Q: What is the target?

A: It is a redoxin domain-containing protein from Cellulomonadaceae, possibly just one domain of it.

Q: Here is the target's sequence: MIALGQRAPLVRLTDTRGTPADVGAPGGPALVVFLPAAFTPVCSGELAGLRRVLPRVREAGAEVLAVACDSMFALRTWAEQEGLGEEPGLRVLSDFWPHGAASRAYEAFAAAAGTSTRASYLLDGDAVVRWSTRTAPGVARDLDEHADAVERLLVHGTGER

And here is the starting design, a 65-residue minibinder: MSPEEVFDALFEIVLERSDDKEKVRRLYKRFRDSEAFIQHLYYLYQQLGSLESAAKDLYRFIKSL

The predicted pose of the binder on its target:
Amino acid sequence: MIALGQRAPLVRLTDTRGTPADVGAPGGPALVVFLPAAFTPVCSGELAGLRRVLPRVREAGAEVLAVACDSMFALRTWAEQEGLGEEPGLRVLSDFWPHGAASRAYEAFAAAAGTSTRASYLLDGDAVVRWSTRTAPGVARDLDEHADAVERLLVHGTGER
Amino acid sequence: MSPEEVFDALFEIVLERSDDKEKVRRLYKRFRDSEAFIQHLYYLYQQLGSLESAAKDLYRFIKSL
């Protein structure tokens, strides 16, 4: 995992509409959530969980970037099956080309599986890592914990005590 | 066929079939400079095994935009 206080890598990916999107760009806070594979029960549950907490995340000023190594077309089909339309503040990004570029840069790539790990990062507006979590394969992340972390960042800012 | 040749061939098929040719031309211009998109489209073509099948999926994608 990239250490707390480190500047996150800047990697350009493509969303499910073919629109470029940067992971690790300065601007506003971002919750970067790596997903091992579309079309699996755990990842689908995590996507639903992200959508559930999205209002809290957005109220706290952050966006959500969900990243998986599946192709853009596969992720589009998956998102549609899960009922995800265009939702402000939540984008699904393909880390397919070059394969695993963002996952590798974020130390969130499982080479034996050829997919991302279940790693999450909270980046502040300067793209500095302020919180992170990771679960074992097959173990869903706690999305309320993600929203709690974003809310703590808003309340305390960069110099928190 | 190279990824670029597949990209051109698929867009040509979609352009011929589309009832909104201006949209197809605009999206061709937009995506032609995107190596990522070209590679995603090339992978789709390889998985489906034909220009015809890949063009159907590209057409559906373009209509959804």

Where do they meet?

A: The site includes the target's helical Met72, Phe73 and Arg76, strand residues Gly18, Thr19 and Ser94, and loop residues Arg17, Ser71, Phe96 and Trp97. All structures and binding outcomes here are computed, not measured. Each mutation is made on the template, meaning the best design so far.

Q: The binder's last residue, Leu65, rests against the target's Arg17. Does L65I leave predicted binding better or worse?

A: Neither; it looks about equal. Ile65 still meets Arg17, so either branched shape seems to serve. The binder's Ser64 gains a backbone hydrogen bond to the target's Arg76, to no evident benefit. The starting design remains the template.

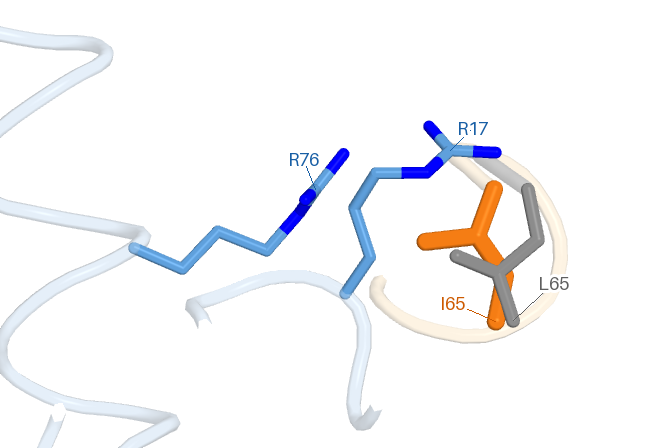
L65I is shown with the old side chain gray, the new one orange, and the target's Arg17 and Arg76 blue. The close-ups each come from a single predicted structure, whose polar contacts are dashed; the text counts only contacts that most of the models share.

Q: Leu44, in the binder's third helix, touches the target's Phe73. Is L44Q better, worse or a tie?

A: A predicted tie, so Leu44 stays. Glutamine also reaches Phe73, suggesting that this contact tolerates a polar group.

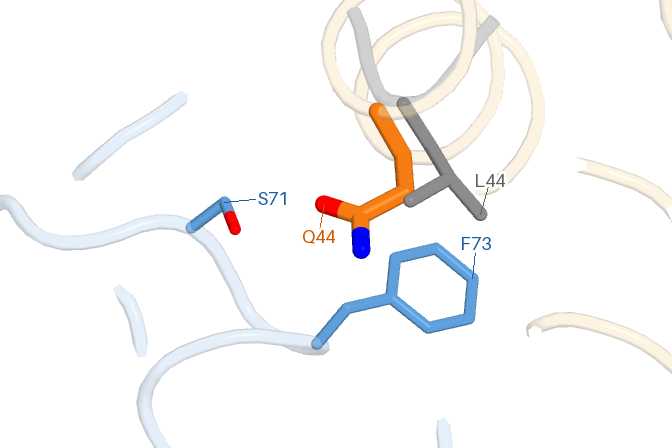
L44Q is shown with the target's Ser71 and Phe73.

Q: Arg30, in the binder's second helix, hydrogen-bonds to the target's Thr19. What's the verdict on R30S?

A: Neutral, with modelled binding and the template unchanged. Serine makes no lasting target contact, while the binder's Ser64 gains a backbone hydrogen bond to the target's Arg76. The Thr19 bond may be worth little.

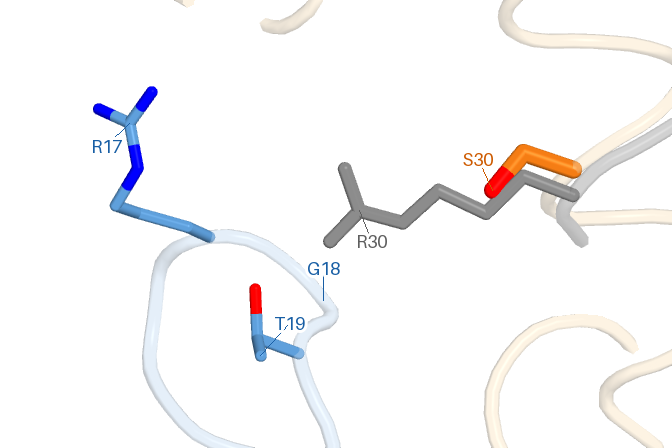
R30S is shown with the target's Arg17, Gly18 and Thr19.

Q: Glu35, in the binder's third helix, only grazes the target's Trp97. Is E35Q an improvement or a regression?

A: Neither; it is predicted to perform on par and is not kept. Glutamine brushes Trp97 just as lightly, so the charge seems unimportant in this template.

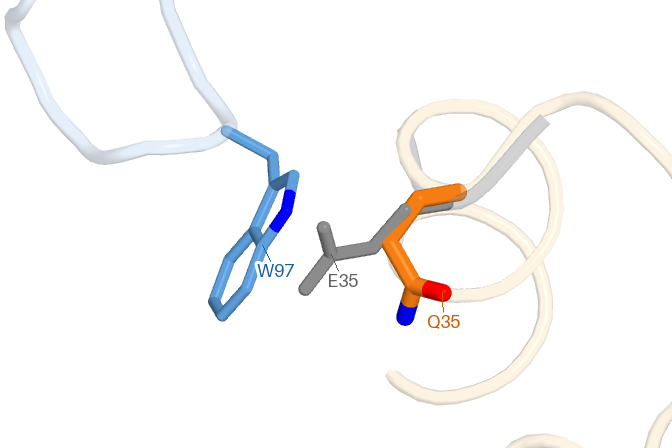
E35Q is shown with the target's Trp97.

Q: Ser64, in the binder's fourth helix, hydrogen-bonds to the target's Arg76. Would you expect S64G to loosen the hold?

A: No, the expected hold is unchanged, and Ser64 stays. Glycine bonds to Arg76 through its backbone, which probably makes a side chain unnecessary.

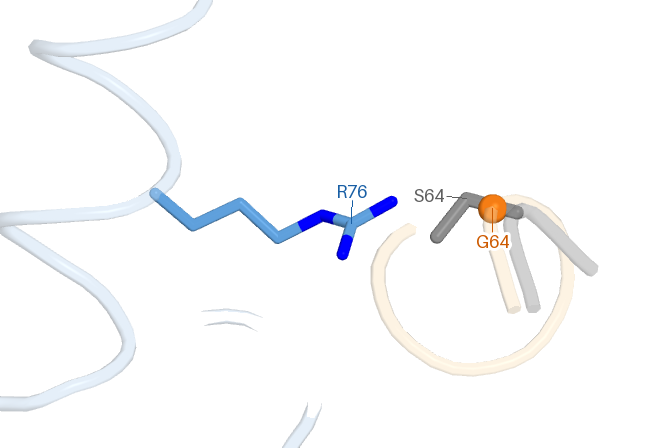
S64G is shown with the target's Arg76.

Q: In the same helix, Phe61 sits against the target's Arg17, Met72, Phe73 and Arg76. Would F61I be worth keeping?

A: No, predicted binding declines. The design has no reliable placement on the target, so its new contacts are unknown. Isoleucine is hydrophobic too, but probably cannot span the surface that the ring covers.

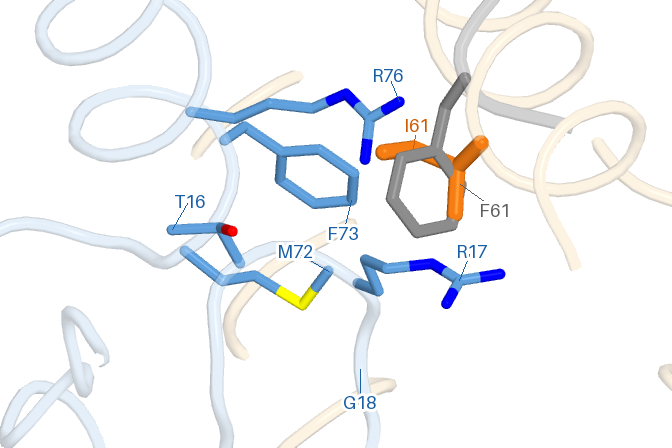
F61I is shown with the target's Arg17, Met72, Phe73 and Arg76.

Q: Phe31, in the binder's second helix, lies on the target's Gly18. Does F31M bind better or worse than the template?

A: Worse, by prediction, so it is dropped. How it docks is uncertain. Glycine leaves the backbone accessible, and a flat ring may cover that better than flexible methionine.

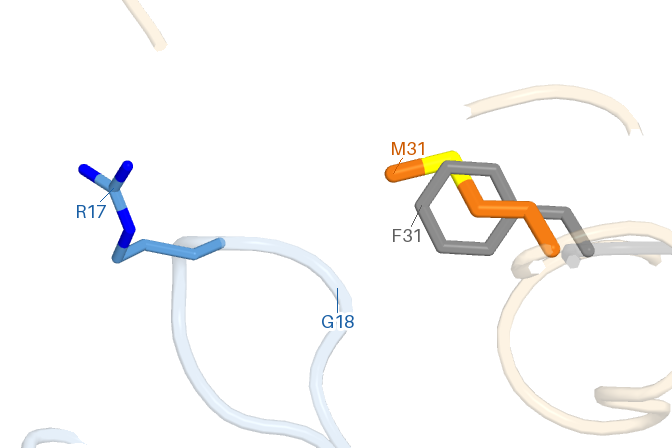
F31M is shown with the target's Arg17 and Gly18.

Q: Gln39, in the binder's third helix, leans on the target's Trp97. How would you tag Q39A: better, worse or tie?

A: A computed tie, leaving the template as it is. Alanine still touches Trp97, so the amide appears dispensable.

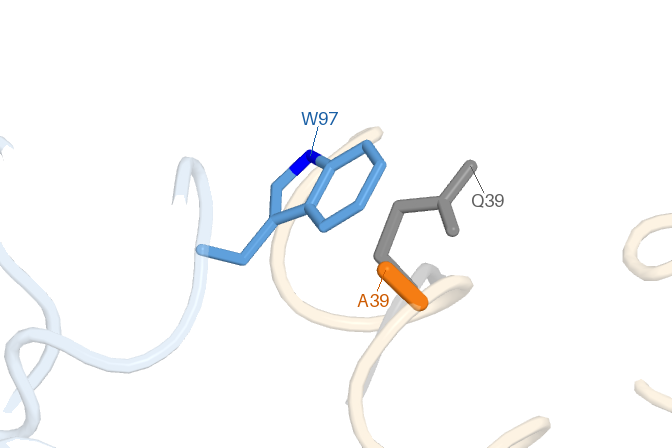
Q39A is shown with the target's Trp97.

Q: Leu41, also in that helix, contacts the target's Phe73. What's the verdict on L41Q?

A: Unfavourable, with weaker predicted binding, so Leu41 stays. No trustworthy arrangement emerges. A polar amide may be costly to bury here, although position 44 accepts one.

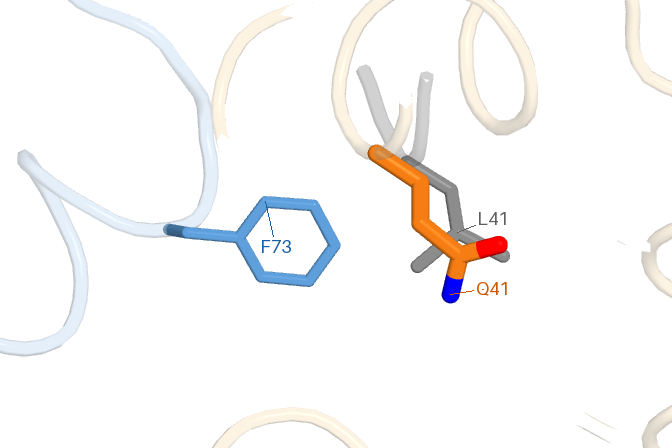
L41Q is shown with the target's Phe73.

Q: Back at the binder's Arg30, which bonds to the target's Thr19, is R30A an improvement or a regression?

A: Neither; modelled binding is on par, and arginine stays. Like serine, alanine has no persistent target contact, again suggesting that the bond adds little.

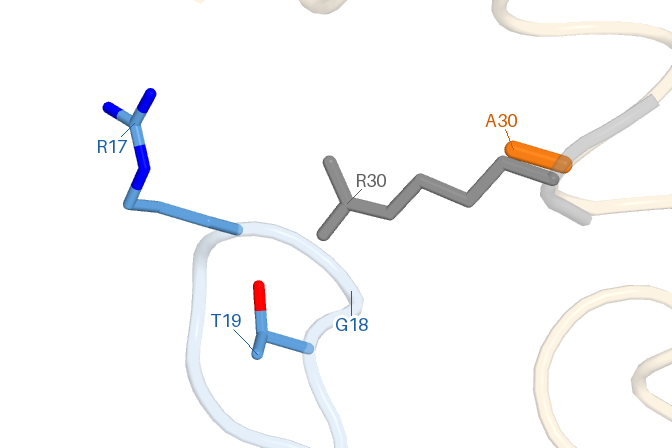
R30A is shown with the target's Arg17, Gly18 and Thr19.

Q: Q39E puts a negative charge where the binder's Gln39 meets the target's Trp97. Would that loosen the hold?

A: No, the predicted hold is much the same, and the template stands. Glutamate keeps the contact, which seems insensitive to the sizes and charges tried.

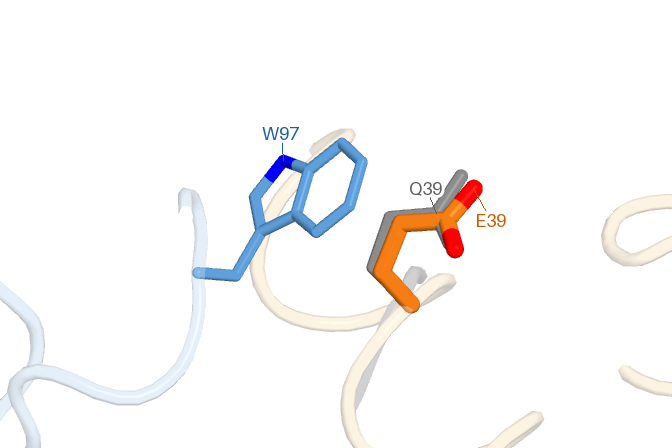
Q39E is shown with the target's Trp97.

Q: F31E replaces the binder's ring over the target's Gly18 with an acid. Is it worth adopting?

A: No, computed binding declines, and the binder's position becomes unclear. Losing the flat face is again a likely cause, perhaps along with the cost of burying a charge.

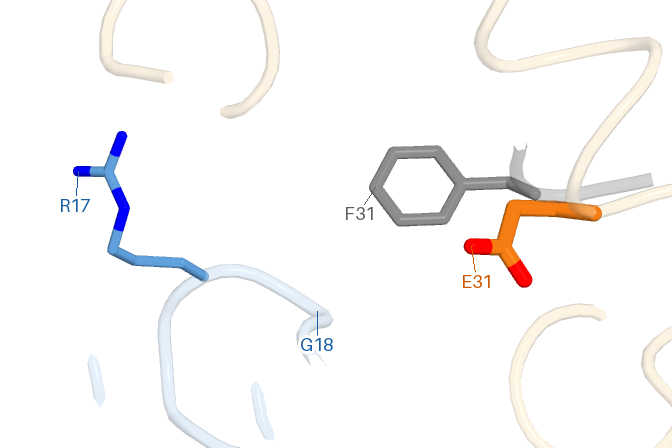
F31E is shown with the target's Arg17 and Gly18.

Q: L41Y puts a ring where the binder's Leu41 touches the target's Phe73. Is binding better or worse?

A: Worse in the prediction, so it is set aside. There is no dependable geometry to inspect. Since glutamine also loses, the position may need a fully nonpolar side chain of about leucine's size.

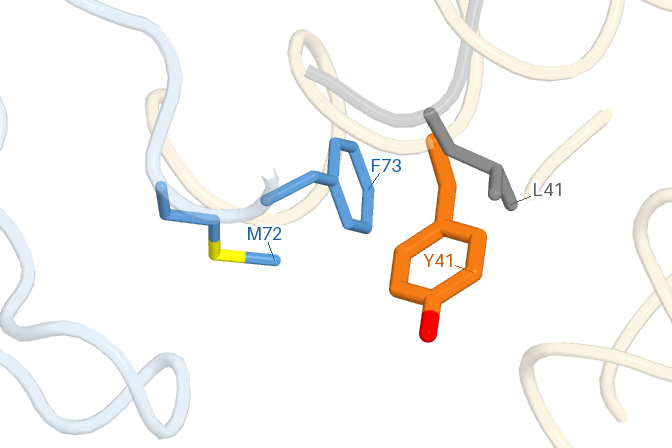
L41Y is shown with the target's Met72 and Phe73.

Q: F31L puts leucine where the binder's Phe31 covers the target's Gly18. Better, worse or tie?

A: Predicted worse, with no settled docking, so Phe31 stays. Taken with methionine and glutamate, this suggests that the ring's shape matters beyond hydrophobicity. It might also support the binder's own fold.

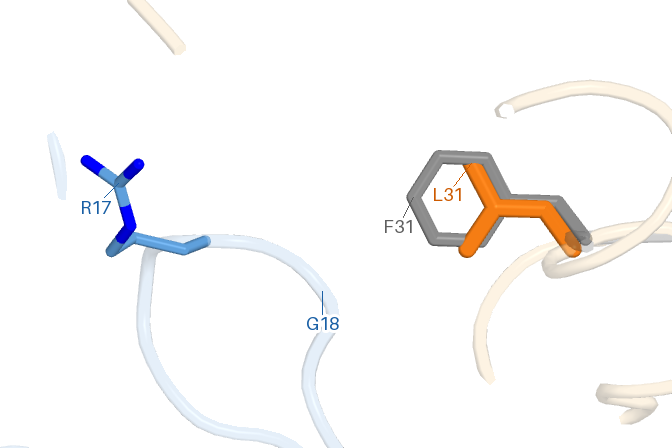
F31L is shown with the target's Arg17 and Gly18.

Q: What's the verdict on F61D, where the binder's ring meets the target's Arg17, Met72, Phe73 and Arg76?

A: Unfavourable, with weaker binding expected, and it is not kept. Its contacts cannot be assigned with confidence. Aspartate could in principle pair with an arginine, but like isoleucine it lacks the broad ring this patch seems to prefer.

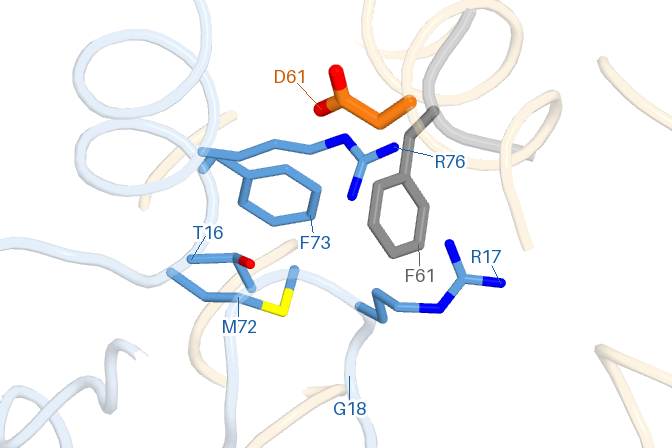
F61D, laid onto the earlier design's pose, is shown with the target's Arg17, Met72, Phe73 and Arg76.

Q: Tyr43, in the binder's third helix, touches the target's Ser71 and Phe96. Is Y43H an improvement or a regression?

A: A predicted improvement, and this design becomes the template. His43 keeps the Phe96 contact but no longer touches Ser71. A smaller ring may fit more comfortably, though the contacts alone don't explain the gain.

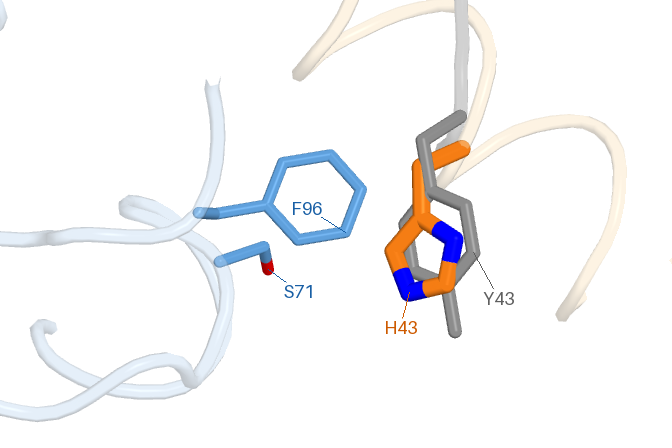
Y43H is shown with the target's Ser71 and Phe96.

Q: A helical turn away, the binder's His40 nestles among the target's Ser71, Met72, Phe73 and Phe96, hydrogen-bonding to Ser94 and the Met72 backbone. Would you expect H40N to loosen the hold?

A: No, it is predicted to tighten it greatly, and it joins Y43H in the template. Asn40 keeps the packing and the Met72 backbone bond but loses the Ser94 bond. Elsewhere, the binder's Glu35 gains a hydrogen bond to the target's Trp97. The compact amide may let the helix settle into a better position.

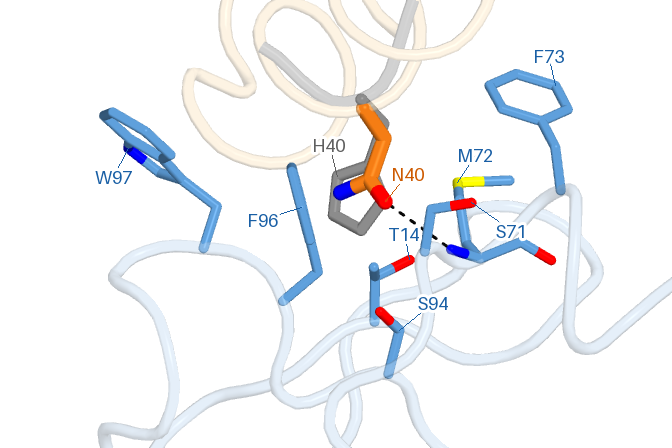
H40N is shown with the target's Ser71, Met72, Phe73, Ser94, Phe96 and Trp97.

Q: The binder's Glu35 now rests on the target's Trp97 and hydrogen-bonds to it. Would E35K be worth keeping?

A: No, modelled binding declines. Lysine still touches Trp97, but cannot accept a hydrogen bond from its indole NH, which probably explains the loss. The neutral E35Q result comes from a template without that bond to lose.

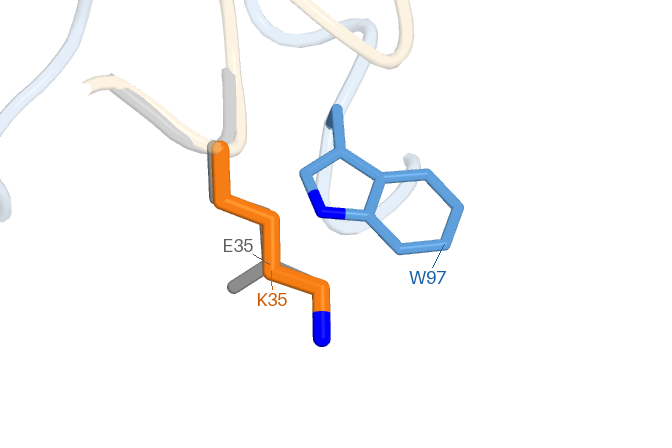
E35K is shown with the target's Trp97.

Q: Which design is best overall?

A: The one carrying Y43H and H40N. It is predicted to bind far better than the start, with a confidently modelled interface.

Its sequence is: MSPEEVFDALFEIVLERSDDKEKVRRLYKRFRDSEAFIQNLYHLYQQLGSLESAAKDLYRFIKSL

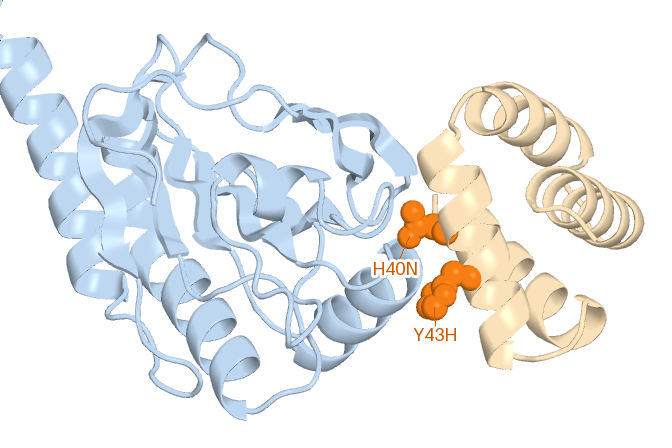
The whole final complex is shown with the target pale blue, the binder pale orange, and the side chains changed by H40N and Y43H as orange spheres.

Q: What does this target want from a binder?

A: The predictions favour three hydrophobic anchors on the binder: Phe31 over the target's Gly18, Leu41 against its Phe73, and Phe61 across its Arg17, Met72, Phe73 and Arg76. The binder's Phe37 also touches the target's Met72 and Phe73, but is untested.

They also favour a compact amide at binder position 40, bonding to the target's Met72 backbone, and histidine over tyrosine at 43, beside the target's Phe96. With those in place, position 35 appears to want a hydrogen-bond acceptor for the target's Trp97. Binder positions 30, 39, 44, 64 and 65 tolerate the mutations tried on the starting design.

The predictions argue against removing the ring at 31 or 61, putting a polar or bulkier side chain at 41, and placing lysine at 35.